Researcher: The target is a hemerythrin-like metal-binding protein from Desulfocurvibacter africanus: MGKITWCSDFCVGVAEIDAQHERLVSMVNELFRAYMLGREKDVLSDIITGLSDYTAYHFSTEERLMDEHAYPATAEHRLEHREFIDRSIDFLLAYTSSNQEQNLAPVVLDYLEDWLLKHIRGTDVELGEFLRDKGVQ

The starting antibody Fv, numbered sequentially along each chain, is: VH: EVQLVESGGGLVQPGRSLRLSCAASGFTIDTNAIHWVRQAPGKGLEWVSGIYGLEGRIDYADSVKGRFTISRDNAKNSLYLQMNSLRAEDTALYYCAKDRRILGFYLSAMAYWGQGTLVTVSS VL: DIQMTQSPSSLSASVGDRVTITCRASQSIGIELNWFQHKPGKAPKLLIYGASNLQSGVPSRFSGSGSGTDFTLTISSLQPEDFATYYCQQSLFGSPSTFGQGTKLEIK

Structure prediction before any mutation:
């Protein structure tokens, strides 16, 4: 059982974006599963660094599509991406400063759930509608 | 220190089975991505199978799917490759390798390797 | 399966030379590409992960670049210990991993 149950309601209708969103949700659910098993300290570093790397890749995908199609709300969308990156740096700094002893998993999980659902089901839906109107599948 | 020691290789006739083992130390096998890779004589490297994360997500190369089974024993901190219906083309040096990633979701790479165990499939 | 094609299959070069090896994927793999060095009688050694990230303990004369389908490994000043076979490997999540056929580097 995951923290976020993936379903078709999360799809924005652009295959590349939907596939990447599903991978992001899978990463969050693995941290949650580890947390429920008391094993979060075994995987936290891997998940924090992997999520940071993958979201940078995912954001570059969305930003490429926004640029290619002259999406009107590009600047606002980029600001949400920047806010996530800044917060991810904060998590990495906190983890490093605690000499890897601080249990950040609940804080990371709460942030990821809130941000991903807001971004995926809100901001990315608007982008998805625009891209579909342009013929992007 | 991360160490991987393969064993169980040997000479076996076509159609028979063999089980390879990989004893891991310096990390826990149930929270790491672990792979089998082989190299046939005079050939390049071929990825065979991997097992990932707490759920134990598994994947196989098409050349071995249906014949080989990857598994792990968390109590013994060991990885296994059950090789059934062996063919001459399965002759190879078999390596066990640990990924740099624990869960294998992104930027997976085999960073730590054993020295290999030789399997020869011949009449 | 994603096919990985390396070029050249073999090459000879002198100590101090700049050497370039290329790898092409049959479909886009983003930056999920790794480079390995393999010497006879030894286990393979990871050099580069994620197209351009230098693995710990690997000399800085090794570098990687590329994204999508085209990737390059560069050795900026060849050393005698660099005599080996080099492999690229895609690690795209959700697909079985595959290696290129290898490039044998011989030092003159």
């Amino acid at each position: 059982m995951g923290k976020i149950t993936w379903c078709s309601d999360f799809c924005v209708g652009v295959a590349e974006i939907d596939a990447q969103h599903e991978r992001l949700v899978s990463m969050v659910n693995e941290l949650f599963r580890a947390y429920m098993l008391g094993r979060e300290k075994d995987v936290l570093s891997d998940i924090i660094t992997g999520l940071s790397d993958y979201t940078a890749y995912h954001f570059s995908t969305e930003e490429r599509l926004m640029d290619e199609h002259a999406y009107p709300a590009t600047a606002e969308h980029r600001l949400e991406h920047r806010e996530f990156i800044d917060r991810s740096i904060d998590f990495l700094l906190a983890y490093t400063s605690s000499n890897q002893e601080q249990n950040l998993a609940p804080v990371v999980l709460d942030y990821l759930e809130d941000w991903l659902l807001k971004h995926i089901r809100g901001t990315d839906v608007e982008l998805g509608e625009f891209l579909r109107d342009k013929g992007v599948q | 220190e991360v160490q991987l020691v393969e064993s169980g290789g040997g000479l076996v006739q076509p159609g028979r089975s063999l089980r390879l083992s990989c004893a891991a130390s310096g990390f826990t096998i149930d929270t790491n991505a672990i792979h089998w890779v082989r190299q046939a004589p005079g050939k390049g490297l071929e990825w065979v199978s991997g097992i990932y994360g707490l759920e134990g997500r598994i994947d196989y190369a098409d050349s071995v799917k249906g014949r080989f089974t990857i598994s792990r024993d968390n109590a013994k901190n060991s990885l296994y490759l059950q090789m059934n219906s062996l063919r001459a083309e399965d002759t190879a040096l078999y390596y066990c390798a640990k990924d740099r990633r624990i869960l294998g979701f992104y930027l997976s790479a085999m960073a730590y390797w054993g020295q290999g165990t030789l399997v020869t499939v011949s009449s | 399966d994603i096919q990985m094609t390396q070029s050249p299959s073999s090459l000879s070069a002198s100590v101090g030379d700049r050497v370039t090896i290329t790898c092409r994927a049959s479909q886009s793999i983003g930056i999920e590409l790794n480079w390995f060095q393999h010497k006879p009688g030894k286990a393979p050694k990871l050099l580069i992960y994620g197209a351009s990230n230098l693995q710990s303990g690997v000399p800085s004369r090794f570098s990687g670049s590329g994204s999508g389908t085209d990737f390059t490994l560069t050795i900026s000043s060849l050393q005698p210990e660099d005599f080996a076979t080099y492999y690229c490997q895609q690690s795209l999540f959700g697909s079985p991993s595959t290696f290129g056929q290898g490039t044998k580097l011989e030092i003159k």

Modeller: All structures and binding changes here are computed predictions, not laboratory measurements.

Researcher: What does heavy F105V do in the first step?

Modeller: Heavy F105, in CDR-H3, lies against target S26, M27 and E30 and makes a backbone hydrogen bond to R23. With valine, predicted affinity increases, and this becomes the parent sequence. Valine keeps only the M27 contact. Heavy L54 and E55 gain backbone hydrogen bonds to target E30, and heavy E55 a salt bridge to target K3, although heavy L54 and R101 lose other contacts. The smaller side chain may let the loops settle differently.

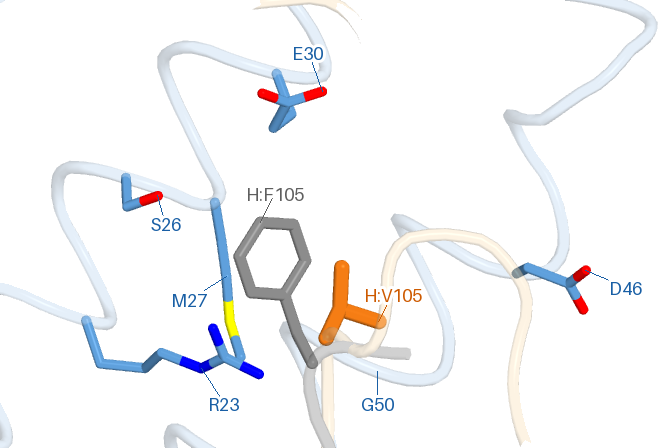
Heavy F105V, with the old side chain gray, the new one orange, and target residues including R23, S26, M27 and E30 blue. Each close-up shows one of several predicted models, with close polar atoms joined by dashes; a bond that most other predictions lack is treated as absent in the text.

Researcher: And light E32F, in CDR-L1?

Modeller: The glutamate rests against target Y54 and Y57 and hydrogen-bonds to both. The variant is predicted to bind far worse and is set aside. It has no reliable pose, plausibly because phenylalanine cannot accept those hydrogen bonds.

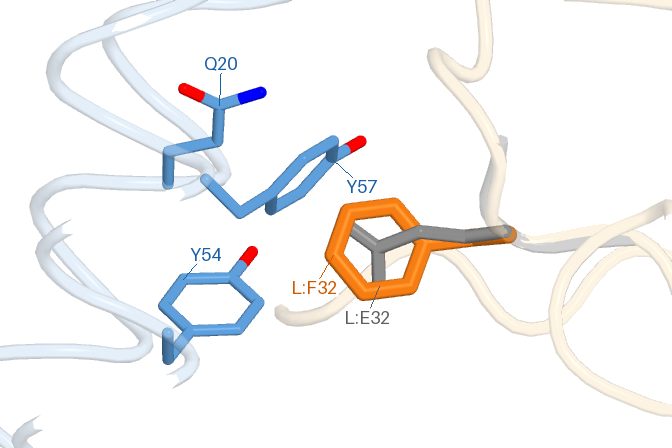
Light E32F overlaid on the parent pose, with target Q20, Y54 and Y57.

Researcher: What about heavy R101K, in CDR-H3?

Modeller: In the parent sequence, this arginine only grazes target D46, T49 and G50. Predicted affinity increases, so lysine is carried forward. It has no stable target contact, while heavy I102 loses its packing against target D46, and heavy L103 against target V43. The contacts do not explain the gain.

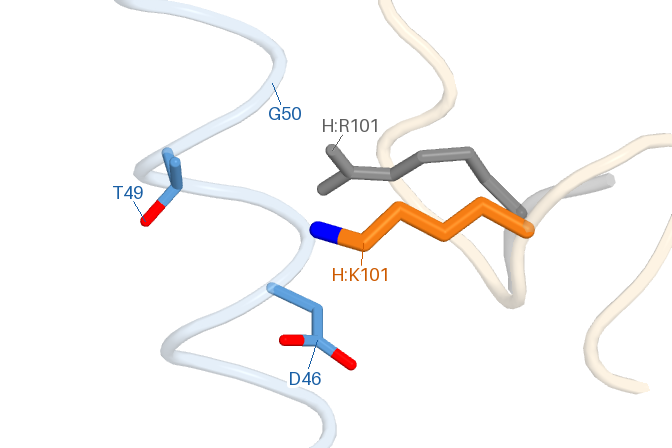
Heavy R101K beside target D46, T49 and G50.

Researcher: Light F93Y adds a hydroxyl in CDR-L3. What follows?

Modeller: The phenylalanine sits against target E22, R23 and S26. Predicted affinity decreases sharply, and phenylalanine stays. No dependable pose emerges. The hydroxyl may be hard to accommodate in this particular parent sequence.

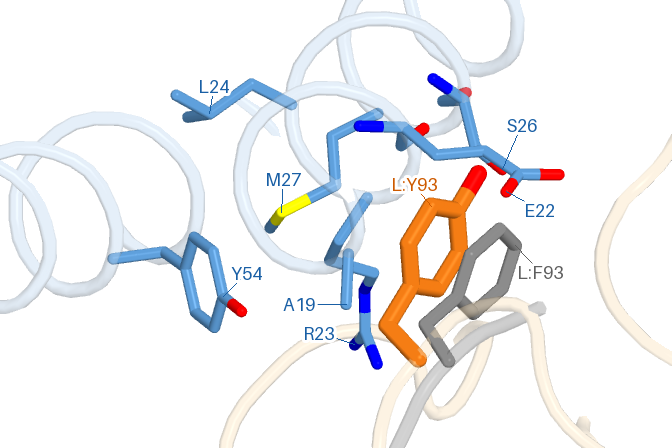
Light F93Y overlaid on the parent pose, near target E22, R23 and S26.

Researcher: How do heavy L54G, L103T and G104N fare together?

Modeller: Heavy L54, in CDR-H2, touches target R33 and A34 and makes backbone hydrogen bonds to E30 and R33. Heavy L103 contacts target I47, and heavy G104 skims target M27, D46, I47 and G50. The combination is predicted to bind much worse and is dropped. Its placement is uncertain. Lost leucine packing or crowding at the glycine could be responsible, but their effects cannot be separated.

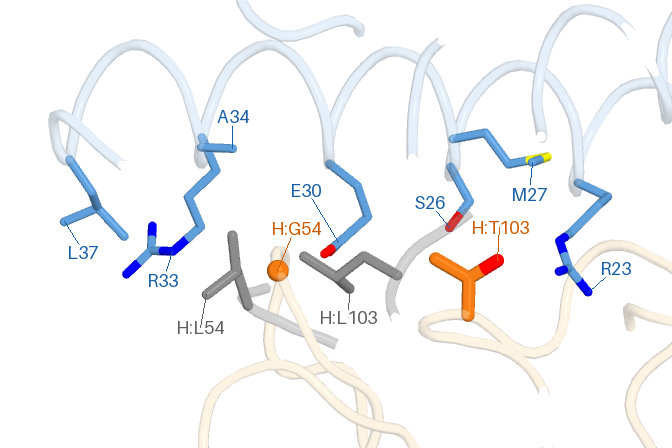
Heavy L54G and L103T overlaid on the parent pose, near target M27, E30, R33 and A34.

Researcher: What happens with light E32M?

Modeller: The glutamate still hydrogen-bonds to target Y54 and Y57. Predicted affinity decreases greatly, so the parent sequence stands. There is no trustworthy pose. Methionine is flexible and close to glutamate in size, which suggests that the tyrosine hydroxyls need a polar partner and that filling the space is insufficient.

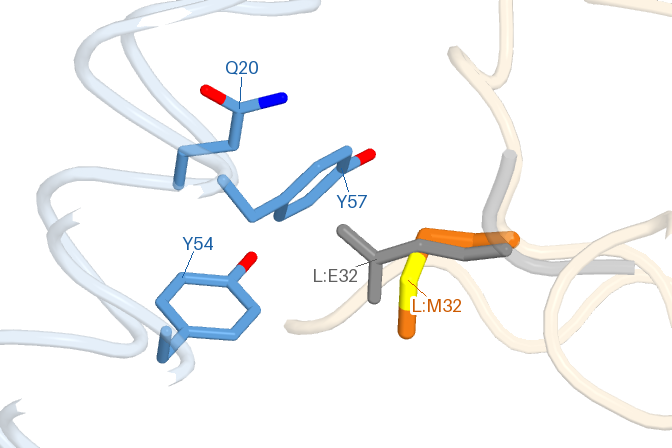
Light E32M overlaid on the parent pose, with target Q20, Y54 and Y57.

Researcher: And heavy Y106K?

Modeller: This CDR-H3 tyrosine lies across target D53, Y54 and Y57. The lysine variant is predicted to bind far worse and is not kept. It cannot be placed reliably. Lysine could in principle pair with target D53, but probably cannot replace a broad ring against the two tyrosines.

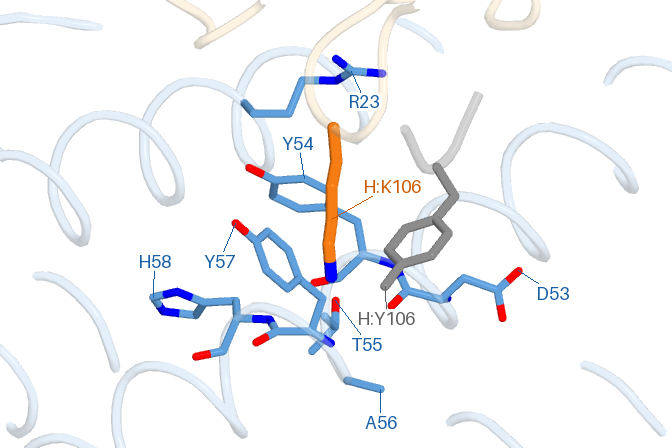
Heavy Y106K overlaid on the parent pose, near target D53, Y54 and Y57.

Researcher: The next step combines heavy V105L with light G30Q and I31N. What is the result?

Modeller: All three original residues make backbone hydrogen bonds: heavy V105 now to target R23, light G30 to target E16, and light I31 to target Y57, which it also leans against. Predicted affinity decreases steeply, and none of the substitutions is retained. No clear pose results. Added bulk or lost hydrophobic packing might displace those backbones, though no single substitution can be blamed.

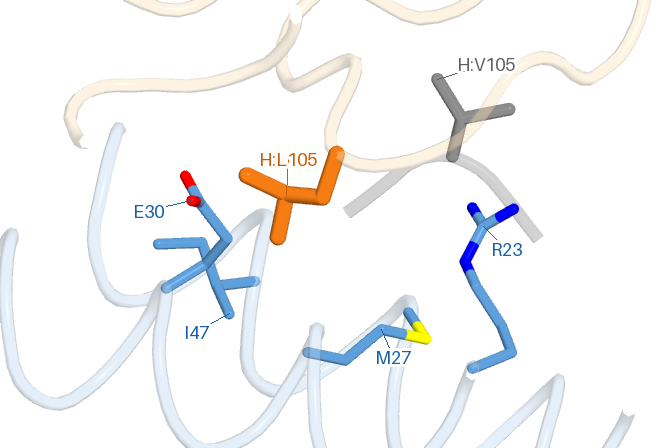
Heavy V105L overlaid on the parent pose, with target R23, M27, E30 and I47.

Researcher: What does heavy D30S do in CDR-H1?

Modeller: The aspartate forms a salt bridge with target R39. Predicted affinity is essentially unchanged, and the parent sequence keeps aspartate. Serine only brushes R39, so the bridge seems to add little, as is common for ion pairs exposed to water.

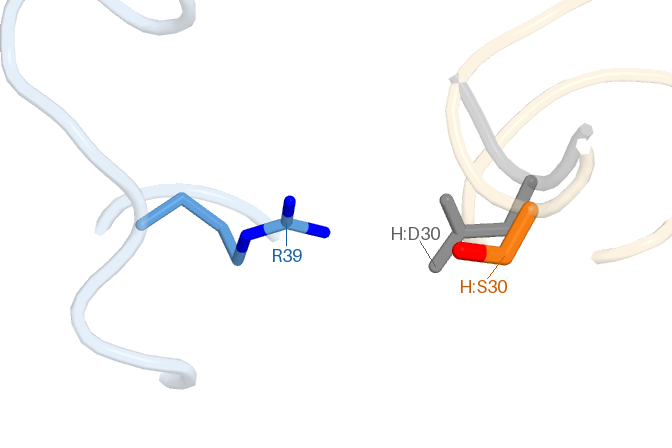
Heavy D30S beside target R39.

Researcher: Heavy K101G removes a side chain entirely. How does that go?

Modeller: The lysine has no lasting contact with the target. The glycine variant is predicted to bind better and becomes the parent sequence. Glycine has no lasting contact either, but neighbouring heavy I102 regains its packing against target D46. Extra backbone freedom or reduced bulk may help CDR-H3 seat itself.

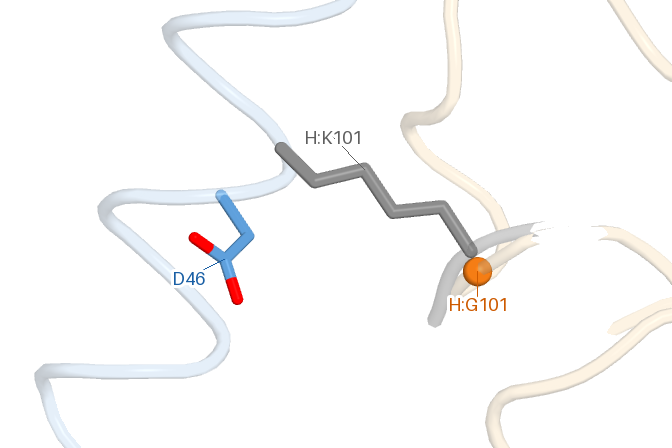
Heavy K101G with target D46.

Researcher: What about heavy L103I and S108R together with light F93Y?

Modeller: Heavy L103 now rests on target E30, heavy S108 grazes target R23, and light F93 contacts target E22, R23 and S26. The variant is predicted to bind about as well, and the parent sequence stays. Isoleucine keeps the E30 contact, and both it and heavy Y106 gain backbone hydrogen bonds to target R23. The new arginine presses against R23, bringing like charges together, and heavy L54 loses contact with target L37, so gains and costs may cancel. Light Y93 keeps the phenylalanine's contacts, suggesting that its earlier penalty depends on the surrounding sequence.

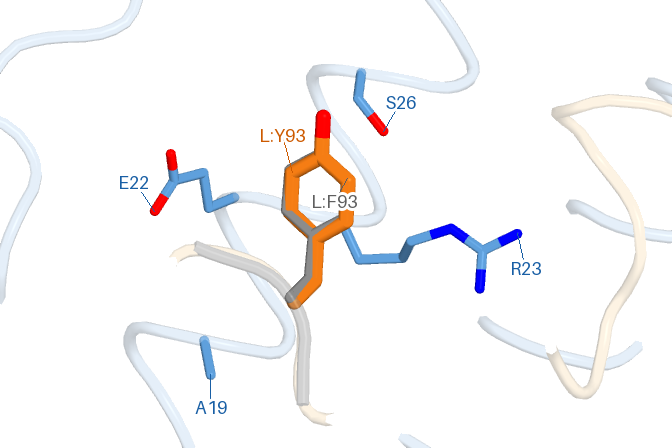
Light F93Y with target A19, E22, R23 and S26.

Researcher: Heavy E55R reverses a charge in CDR-H2. What is its effect?

Modeller: The glutamate makes a backbone hydrogen bond to target E30, with their negative charges close together. Predicted affinity decreases sharply, and glutamate remains. No reliable pose is found. Arginine might seem a good partner for E30, but target K3 and R33 are also nearby and may repel it.

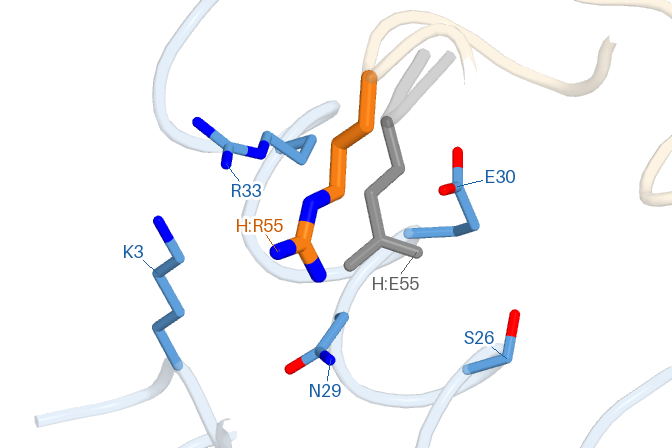
Heavy E55R overlaid on the parent pose, near target K3, E30 and R33.

Researcher: And light F93P?

Modeller: The phenyl ring spans target E22, R23 and S26. The proline variant is predicted to bind worse and is discarded. Proline reaches only R23, and heavy R57 loses its salt bridge to target E22, although heavy E55 regains one to target K3. Proline probably covers too little of this helix.

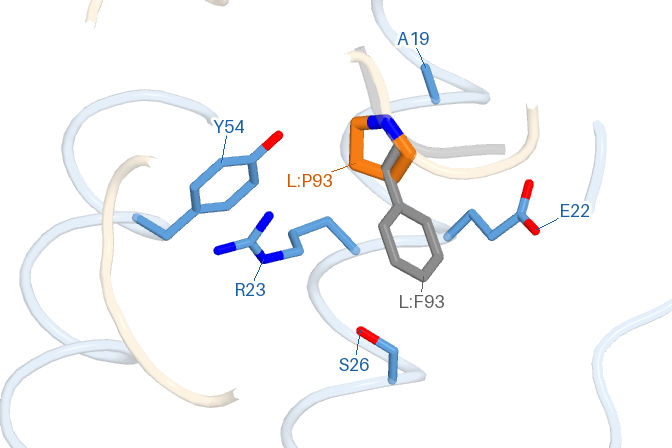
Light F93P near target E22, R23 and S26.

Researcher: How does a step with heavy T31I, heavy L103F and light S91V turn out?

Modeller: Heavy T31, in CDR-H1, only skims target R39 and V43, heavy L103 touches target E30, and light S91 has no persistent target contact. Predicted affinity increases, and all three enter the parent sequence. Heavy I31 sits against target V43. Heavy F103 covers target S26 and E30 and makes a backbone hydrogen bond to R23. Light V91 still lacks a stable contact, and the salt bridge from heavy E55 to target K3 returns. Broader nonpolar packing is a plausible cause, but no substitution is tested alone.

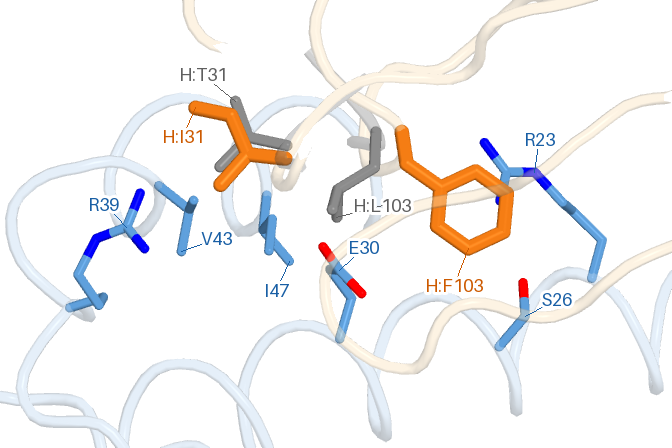
Heavy L103F and T31I near target R23, S26, E30 and V43.

Researcher: What does heavy S108V do?

Modeller: This CDR-H3 serine has only glancing contact with target R23. Predicted affinity stays about level, and serine is retained. Valine hardly reaches R23 either, so the position appears peripheral.

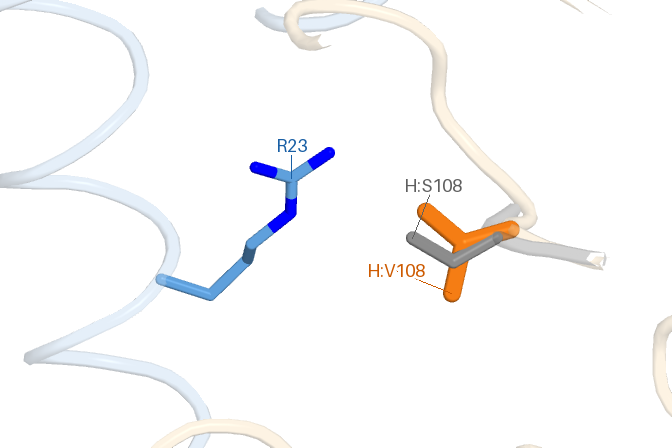
Heavy S108V beside target R23.

Researcher: And heavy L54D and E55Y with light E32L?

Modeller: Heavy L54 lies against target E30, R33 and A34, with a backbone hydrogen bond to E30. Heavy E55 pairs with target K3, and light E32 hydrogen-bonds to target Y54 and Y57. The variant is predicted to bind far worse and is rejected. It has no dependable pose. An acid beside target E30, the missing salt bridge and the missing tyrosine partner could each contribute. The earlier light E32 substitutions suggest that the last could be enough.

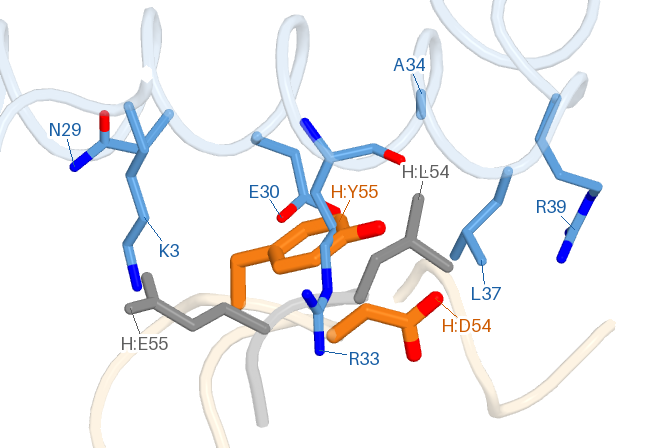
Heavy L54D and E55Y overlaid on the parent pose, near target K3, E30, R33 and A34.

Researcher: Which design is best overall?

Modeller: The one carrying heavy T31I, R101G, L103F and F105V with light S91V. It is predicted to bind far better than the start, with a confidently modelled interface: VH: EVQLVESGGGLVQPGRSLRLSCAASGFTIDINAIHWVRQAPGKGLEWVSGIYGLEGRIDYADSVKGRFTISRDNAKNSLYLQMNSLRAEDTALYYCAKDRGIFGVYLSAMAYWGQGTLVTVSS VL: DIQMTQSPSSLSASVGDRVTITCRASQSIGIELNWFQHKPGKAPKLLIYGASNLQSGVPSRFSGSGSGTDFTLTISSLQPEDFATYYCQQVLFGSPSTFGQGTKLEIK

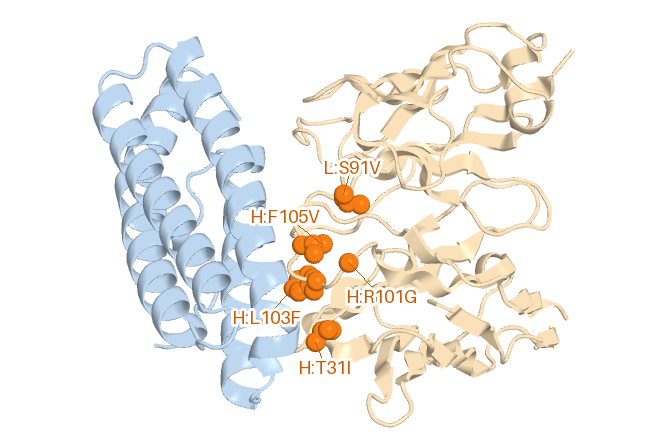
The final complex, with the target pale blue, the binder pale orange and side chains that differ from the start as orange spheres.

Researcher: What does this target want from a binder?

Modeller: The predictions favor rings laid against its helices, supported by specific polar partners. Target Y54 and Y57 are best served by a hydrogen-bonding glutamate at light 32 and an aromatic side chain at heavy 106. Phenylalanine at light 93 covers target E22, R23 and S26, and glutamate at heavy 55 complements target K3. In CDR-H3, they favor small residues at two positions, glycine at heavy 101 and valine at heavy 105. Hydrophobic side chains at heavy 31, 54 and 103 also look useful, though that evidence comes only from combined substitutions.

Heavy 30 and 108 appear more tolerant. The predictions argue against a nonpolar residue at light 32, proline at light 93, and a positive side chain at heavy 55 or 106, even where a nearby target acid seems to invite one.